Engineer: The target is a GATA-type domain-containing protein from a Chloroflexota bacterium: MAFDRPSHVCPVCGYPDLRQPPWRGDSGSFEICSSCGTHFGYEDAAGGDVLARPARYLVLREKWKAAGYPWFSPSRRPPSGWDPIRQLRRITERNRSDED

The starting design is a 93-residue minibinder: SPRRYAENLIHFLIARAIDAGEYMTSPEDRERAKKEIRGYFRKISEALGRRLTIEEILEKARRRLEELGYSEEARRAIIRTIREILEEIYAEQ

In silico complex, binder last:
């Protein structure tokens, strides 16, 4: 039952299985993305400036890409057939209805 | 502040411990997870000026799992694995 909780998409790399949203209002989750390693509530805090978070995610994304799309987690394995470029396209190409 | 810095590190240690307790399945993954957790532990100890006890970490992890909505059975299993990992780390120091 607890393992069936809704998952959340990482805004940095598109990884689909965060345990919590990165933020609830101005409270960081302290979630760490298993894919890109972003420490939510710390690396994306932007000094408390909520409007600066999206720009911060772009910076973190470019660093992850430049490092060669490494898989971060030592304890959780990548999903079968993990393709970080395809994963990222899910959030950057915006071919879903929420962007129309 | 040094106290707020340590508190943030503790929060991330708990996040990593829970991930290891929930998902780890191989001995190789276990050694990498222990290395990561040891790194947080060292930084936290330096910032606090003392070592956290295993029970302090487990209480925080249990509370976080409750907040995340894990069942009692799942929480018990995850906490058992976290304890094993922490005991191994402590024994190696």
């Amino acid at each position: 039952m607890a393992f069936d909780r809704p998952s959340h998409v990482c805004p940095v790399c598109g990884y689909p299985d965060l345990r919590q949203p990165p933020w609830r209002g101005d409270s960081g989750s302290f979630e760490i993305c298993s894919s890109c390693g972003t420490h939510f509530g710390y690396e994306d805090a932007a000094g408390g400036d909520v409007l600066a978070r999206p720009a911060r995610y772009l910076v973190l994304r470019e660093k992850w890409k430049a490092a060669g799309y490494p898989w971060f987690s030592p304890s959780r394995r990548p999903p079968s057939g993990w393709d970080p470029i395809r994963q990222l396209r899910r959030i950057t190409e915006r071919n879903r209805s929420d962007e129309d | 502040s040094p106290r707020r810095y340590a508190e943030n590190l503790i929060h991330f240690l708990i996040a990593r411990a829970i991930d290891a307790g929930e998902y780890m399945t191989s001995p190789e993954d276990r050694e990498r997870a222990k290395k990561e957790i040891r790194g947080y532990f060292r930084k936290i100890s330096e910032a606090l000026g003392r070592r956290l006890t295993i029970e302090e970490i487990l209480e925080k992890a249990r509370r976080r799992l409750e907040e995340l909505g894990y069942s009692e059975e799942a929480r018990r299993a995850i906490i058992r694995t976290i304890r094993e990992i922490l005991e191994e780390i402590y024994a190696e120091q």

Where does it sit?

Analyst: On target strands carrying Phe30, Ile32 and His39, and on loops that include Arg19 and Phe72 through Arg77. Every structure and binding change here is a computed prediction, not an observation.

Engineer: Binder loop residue Tyr70 hydrogen-bonds to target Arg19. Is the binder worse after p.Tyr70Trp?

Analyst: Yes, it is predicted to bind far worse, so the starting design remains the working design. No reliable pose emerges. The larger indole, lacking the hydroxyl, probably cannot reproduce that bond.

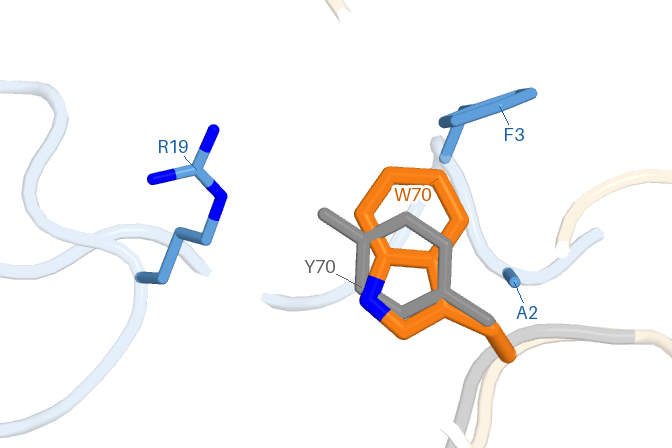
The p.Tyr70Trp mutant on the earlier pose, with the old side chain gray, the new one orange, and target Ala2, Phe3 and Arg19 blue. The close-ups each come from a single predicted structure, whose polar contacts are dashed; a bond that most other predictions lack is treated as absent in the text.

Engineer: Asp19, in binder helix 1, forms a salt bridge with target Arg19 and hydrogen bonds with target Ser73 and Ser75. Does p.Asp19His help or hurt?

Analyst: It hurts predicted binding badly, and the mutant cannot be placed with confidence. Losing the negative charge likely undoes that polar network.

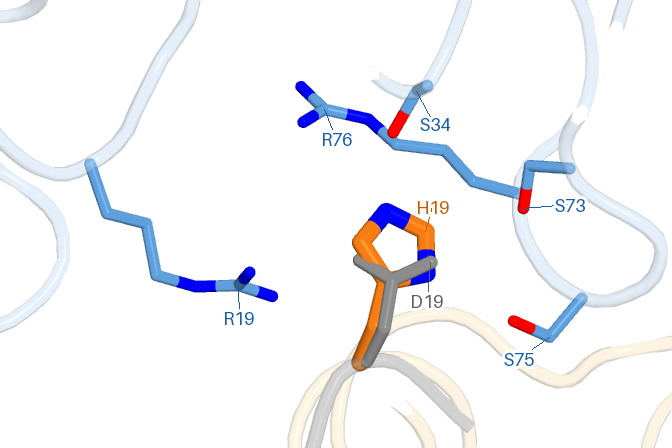
The p.Asp19His mutant on the earlier pose, near target Arg19, Ser73 and Ser75.

Engineer: Binder Ala15, in helix 1, only grazes target Phe30. Should we expect improvement from p.Ala15Asp?

Analyst: Yes, improvement is expected, and it joins the working design. Asp15 lies against target Glu31 and Ile32 and hydrogen-bonds to the Ile32 backbone, plausibly anchoring the helix to the strand. Binder Arg16 also trades its bond to target Ser73 for contact with Phe72.

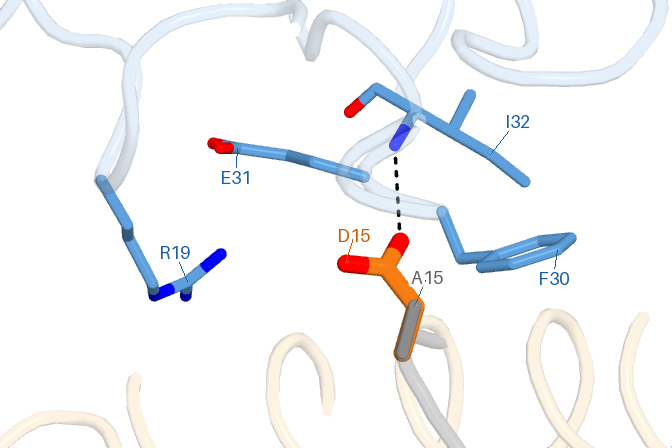
The p.Ala15Asp mutation beside target Phe30, Glu31 and Ile32.

Engineer: Binder His11, in the same helix, rests against target Phe30. Is binding worse or better with p.His11Lys?

Analyst: Better, by prediction, and the mutation is kept. Lys11 touches the same ring. Its flexible chain may fit more comfortably, but the contacts do not explain the gain.

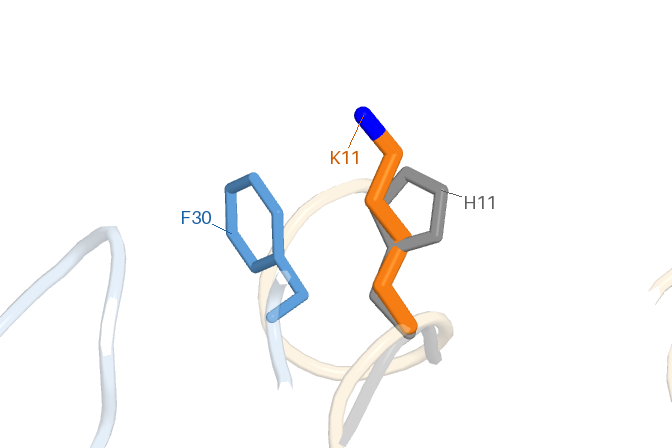
The p.His11Lys mutation beside target Phe30.

Engineer: Binder loop residue Met24 hardly reaches target Ser75. Does p.Met24Ala make a better binder?

Analyst: Yes, it is predicted to, and it carries forward. Ala24 has equally little contact. Elsewhere, binder Tyr70 gains a hydrogen bond to target Arg5, while bonds to target His39 and Ser29 disappear, so the benefit may be indirect.

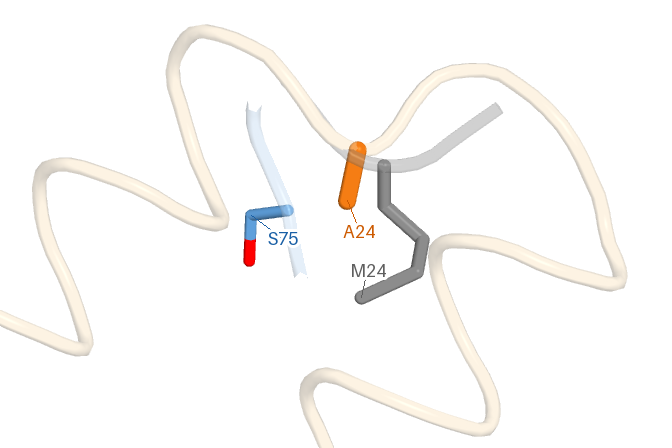
The p.Met24Ala mutation near target Ser75.

Engineer: Ala33, in binder helix 2, brushes target Pro74 and Ser75. Is p.Ala33Ser affinity-enhancing, affinity-reducing or neutral?

Analyst: Neutral in the prediction, so Ala33 stays. Serine adds a hydrogen bond to target Ser75, which perhaps only repays the cost of displacing water.

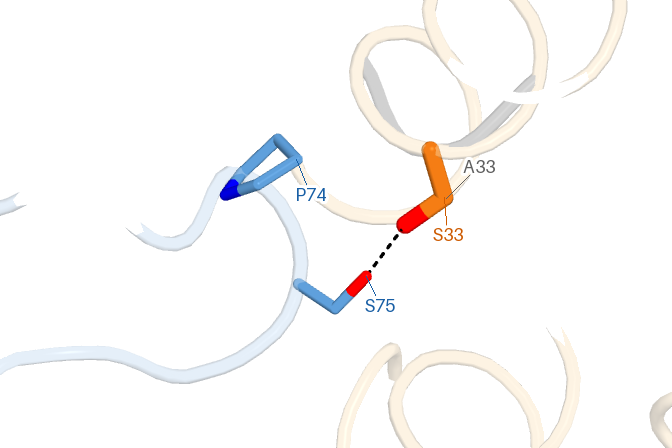
The p.Ala33Ser mutation beside target Pro74 and Ser75.

Engineer: Binder Asp29, in helix 2, forms a salt bridge with target Arg77. Is the p.Asp29Phe mutant worse than the working design?

Analyst: Yes, modelled binding is far worse. The pose changes, and Phe29 finds no lasting contact. The charge pair probably helps hold the binder in position.

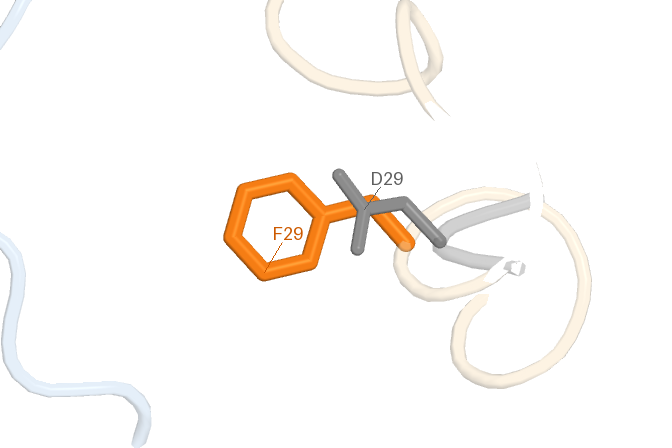
The p.Asp29Phe mutation, with the old binder laid onto the new pose and no target residue close enough to draw.

Engineer: Binder Tyr70 now touches target Phe3, Arg5 and Arg19, hydrogen-bonding to both arginines. Does p.Tyr70Val help or hurt?

Analyst: It is predicted to hurt greatly, leaving no dependable pose. Since tryptophan also fares badly, this position seems to need tyrosine's particular shape and hydroxyl.

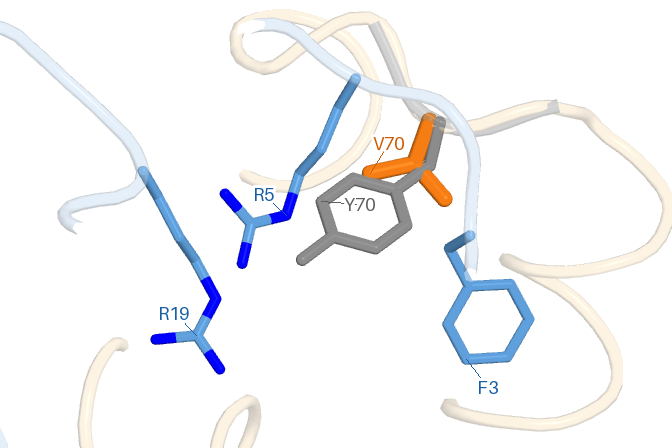
The p.Tyr70Val mutant on the earlier pose, near target Phe3, Arg5 and Arg19.

Engineer: Binder Tyr23, in helix 1, lies against target Arg76 and hydrogen-bonds to it. Should p.Tyr23Glu improve the binder?

Analyst: No, expect a steep decline. The placement becomes uncertain. Glutamate can pair with arginine, but here charge apparently cannot replace the ring's surface and reach.

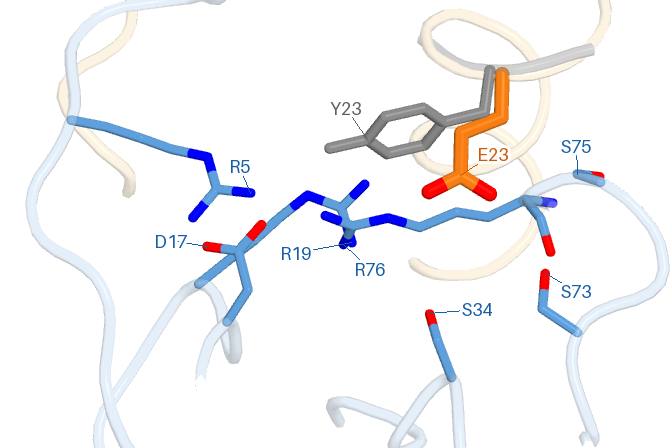
The p.Tyr23Glu mutant on the earlier pose, near target Asp17, Arg19, Ser75 and Arg76.

Engineer: Binder Phe12, in helix 1, nestles among target Phe30, Ile32, His39 and Tyr42. Is binding worse or better with p.Phe12Trp?

Analyst: Worse, as computed. Trp12 keeps all four partners, so the cause is not obvious. The bulkier ring may fit this largely hydrophobic patch less well.

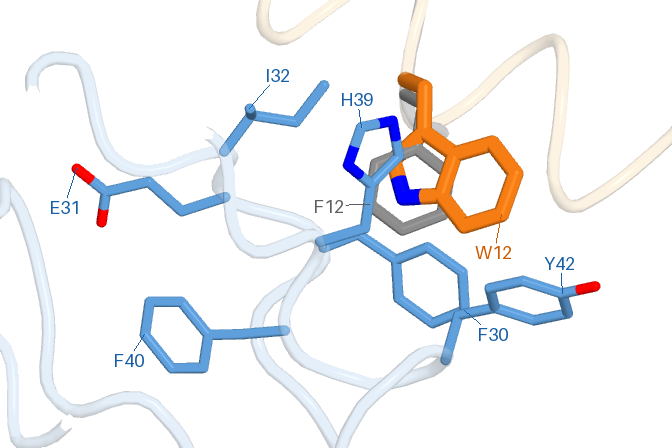
The p.Phe12Trp mutation among target Phe30, Ile32, His39 and Tyr42.

Engineer: Binder Glu36, in helix 2, leans on target Pro74. Does p.Glu36Pro make a better binder?

Analyst: No, a worse one is predicted. Pro36 keeps that contact, but binder Tyr70 loses its packing against target Arg19. Proline lacks a backbone amide hydrogen and may distort the helix.

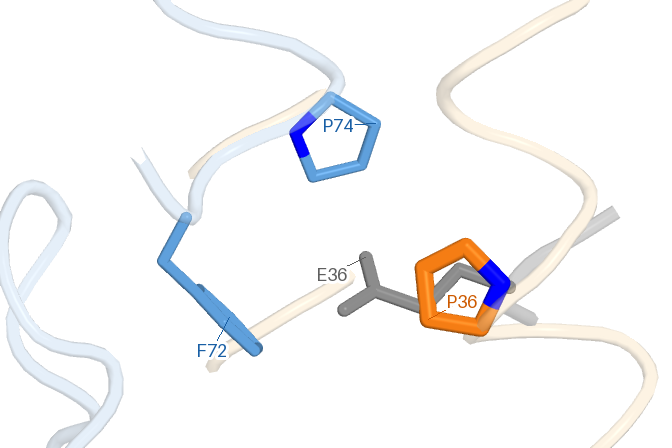
The p.Glu36Pro mutation near target Phe72 and Pro74.

Engineer: Binder Asp15 bonds to the target's Ile32 backbone but sits against the like-charged Glu31. How would you classify the reversion p.Asp15Ala?

Analyst: Strongly affinity-reducing in the prediction. Ala15 merely skims target Phe30. The backbone bond and packing appear to outweigh any repulsion.

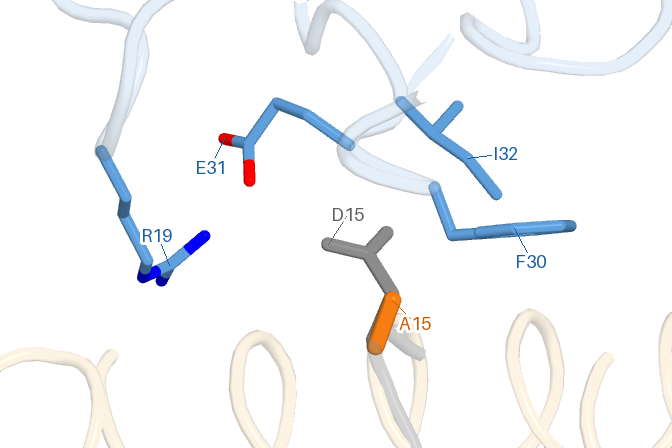
The p.Asp15Ala mutation beside target Phe30, Glu31 and Ile32.

Engineer: Back to binder Phe12, against target Phe30, Ile32, His39 and Tyr42. Is the binder worse after p.Phe12Leu?

Analyst: Yes, it is expected to bind worse. Leu12 misses target Tyr42, though binder Asn8 now touches it. With larger and smaller replacements both declining, phenylalanine seems the closest fit.

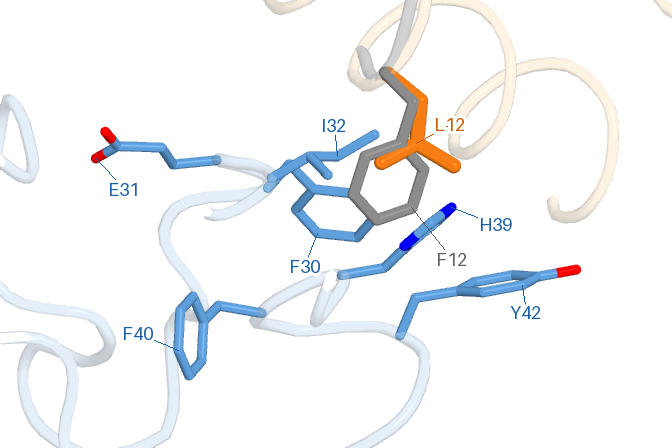
The p.Phe12Leu mutation among target Phe30, Ile32, His39 and Tyr42.

Engineer: Binder Asp19 still pairs with target Arg19 and bonds to target Ser73. Does p.Asp19Leu help or hurt?

Analyst: It hurts computed binding severely, with no trustworthy pose. Leucine resembles aspartate in shape but can make neither interaction. As with histidine, the missing carboxylate is the likely cause.

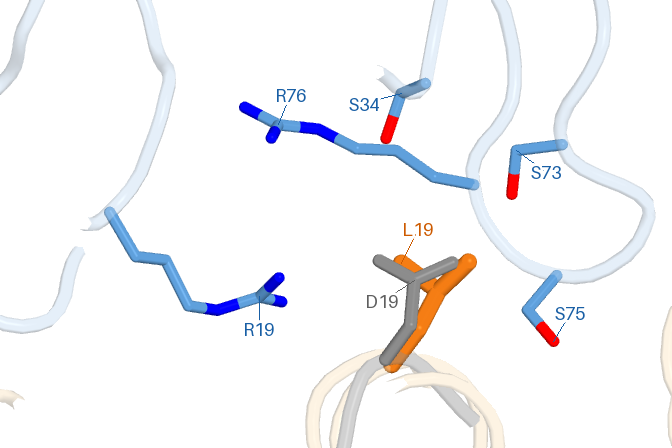
The p.Asp19Leu mutant on the earlier pose, near target Arg19, Ser73 and Ser75.

Engineer: Take binder Glu36 again, resting on target Pro74. Should we expect p.Glu36Lys to improve things?

Analyst: No, expect a decline. Lys36 still meets Pro74, but binder Asp19 loses its salt bridge to target Arg19. Both lysine and proline remove a negative charge, which may matter at this arginine-rich site.

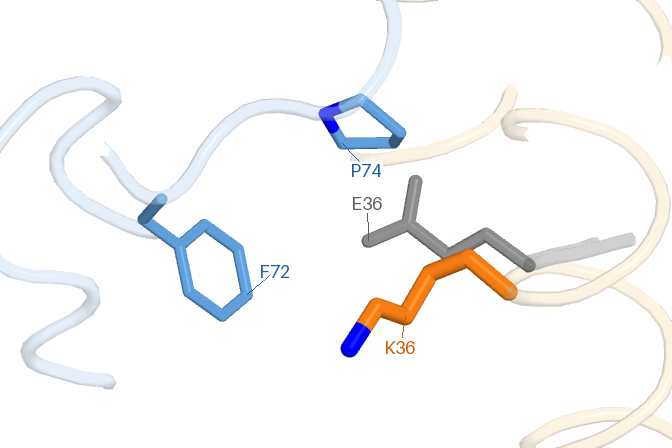
The p.Glu36Lys mutation near target Phe72 and Pro74.

Engineer: Binder Arg32, in helix 2, touches target Pro74 and bonds to its backbone, close to the target's like-charged Arg77. Is binding worse or better with p.Arg32Phe?

Analyst: Worse, as modelled. Phe32 keeps the Pro74 contact without the hydrogen bond, and binder Tyr70 loses packing against target Arg19. That bond is probably worth more than relief from repulsion.

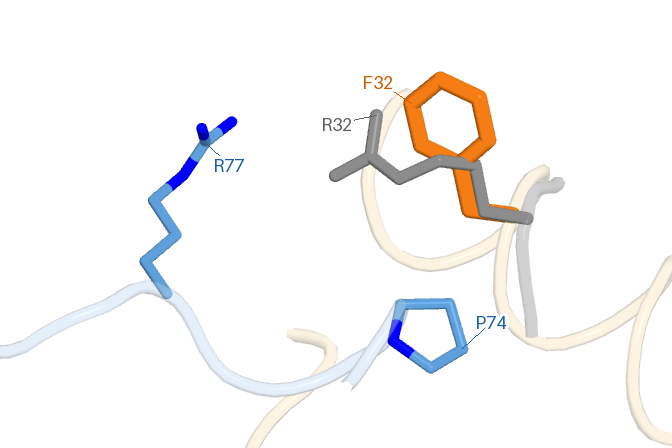
The p.Arg32Phe mutation near target Pro74 and Arg77.

Engineer: Which design comes out best?

Analyst: The one carrying p.His11Lys, p.Ala15Asp and p.Met24Ala, predicted to bind far better than the start: SPRRYAENLIKFLIDRAIDAGEYATSPEDRERAKKEIRGYFRKISEALGRRLTIEEILEKARRRLEELGYSEEARRAIIRTIREILEEIYAEQ

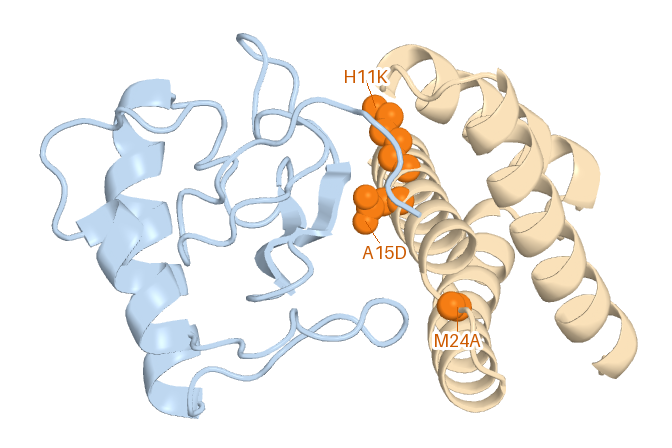
The final complex, with the target pale blue, the binder pale orange, and side chains that differ from the start as orange spheres.

Engineer: What does this target want from a binder?

Analyst: Along the strands, the predictions favor binder Phe12 on the hydrophobic patch and Asp15 bonding to the target's Ile32 backbone. They also prefer binder Lys11 and Ala24, for less clear reasons.

At the loops, they favor specific partners for the target's arginines: binder Asp19 for Arg19, Asp29 for Arg77, Tyr23 for Arg76, and Tyr70 for Arg5 and Arg19. Around target Pro74, they favor binder Arg32 and Glu36, while an extra hydrogen bond from position 33 brings no clear gain.

They weigh against resizing binder Phe12, putting phenylalanine at 32, or placing proline or lysine at 36, and most heavily against giving up those aspartates and tyrosines.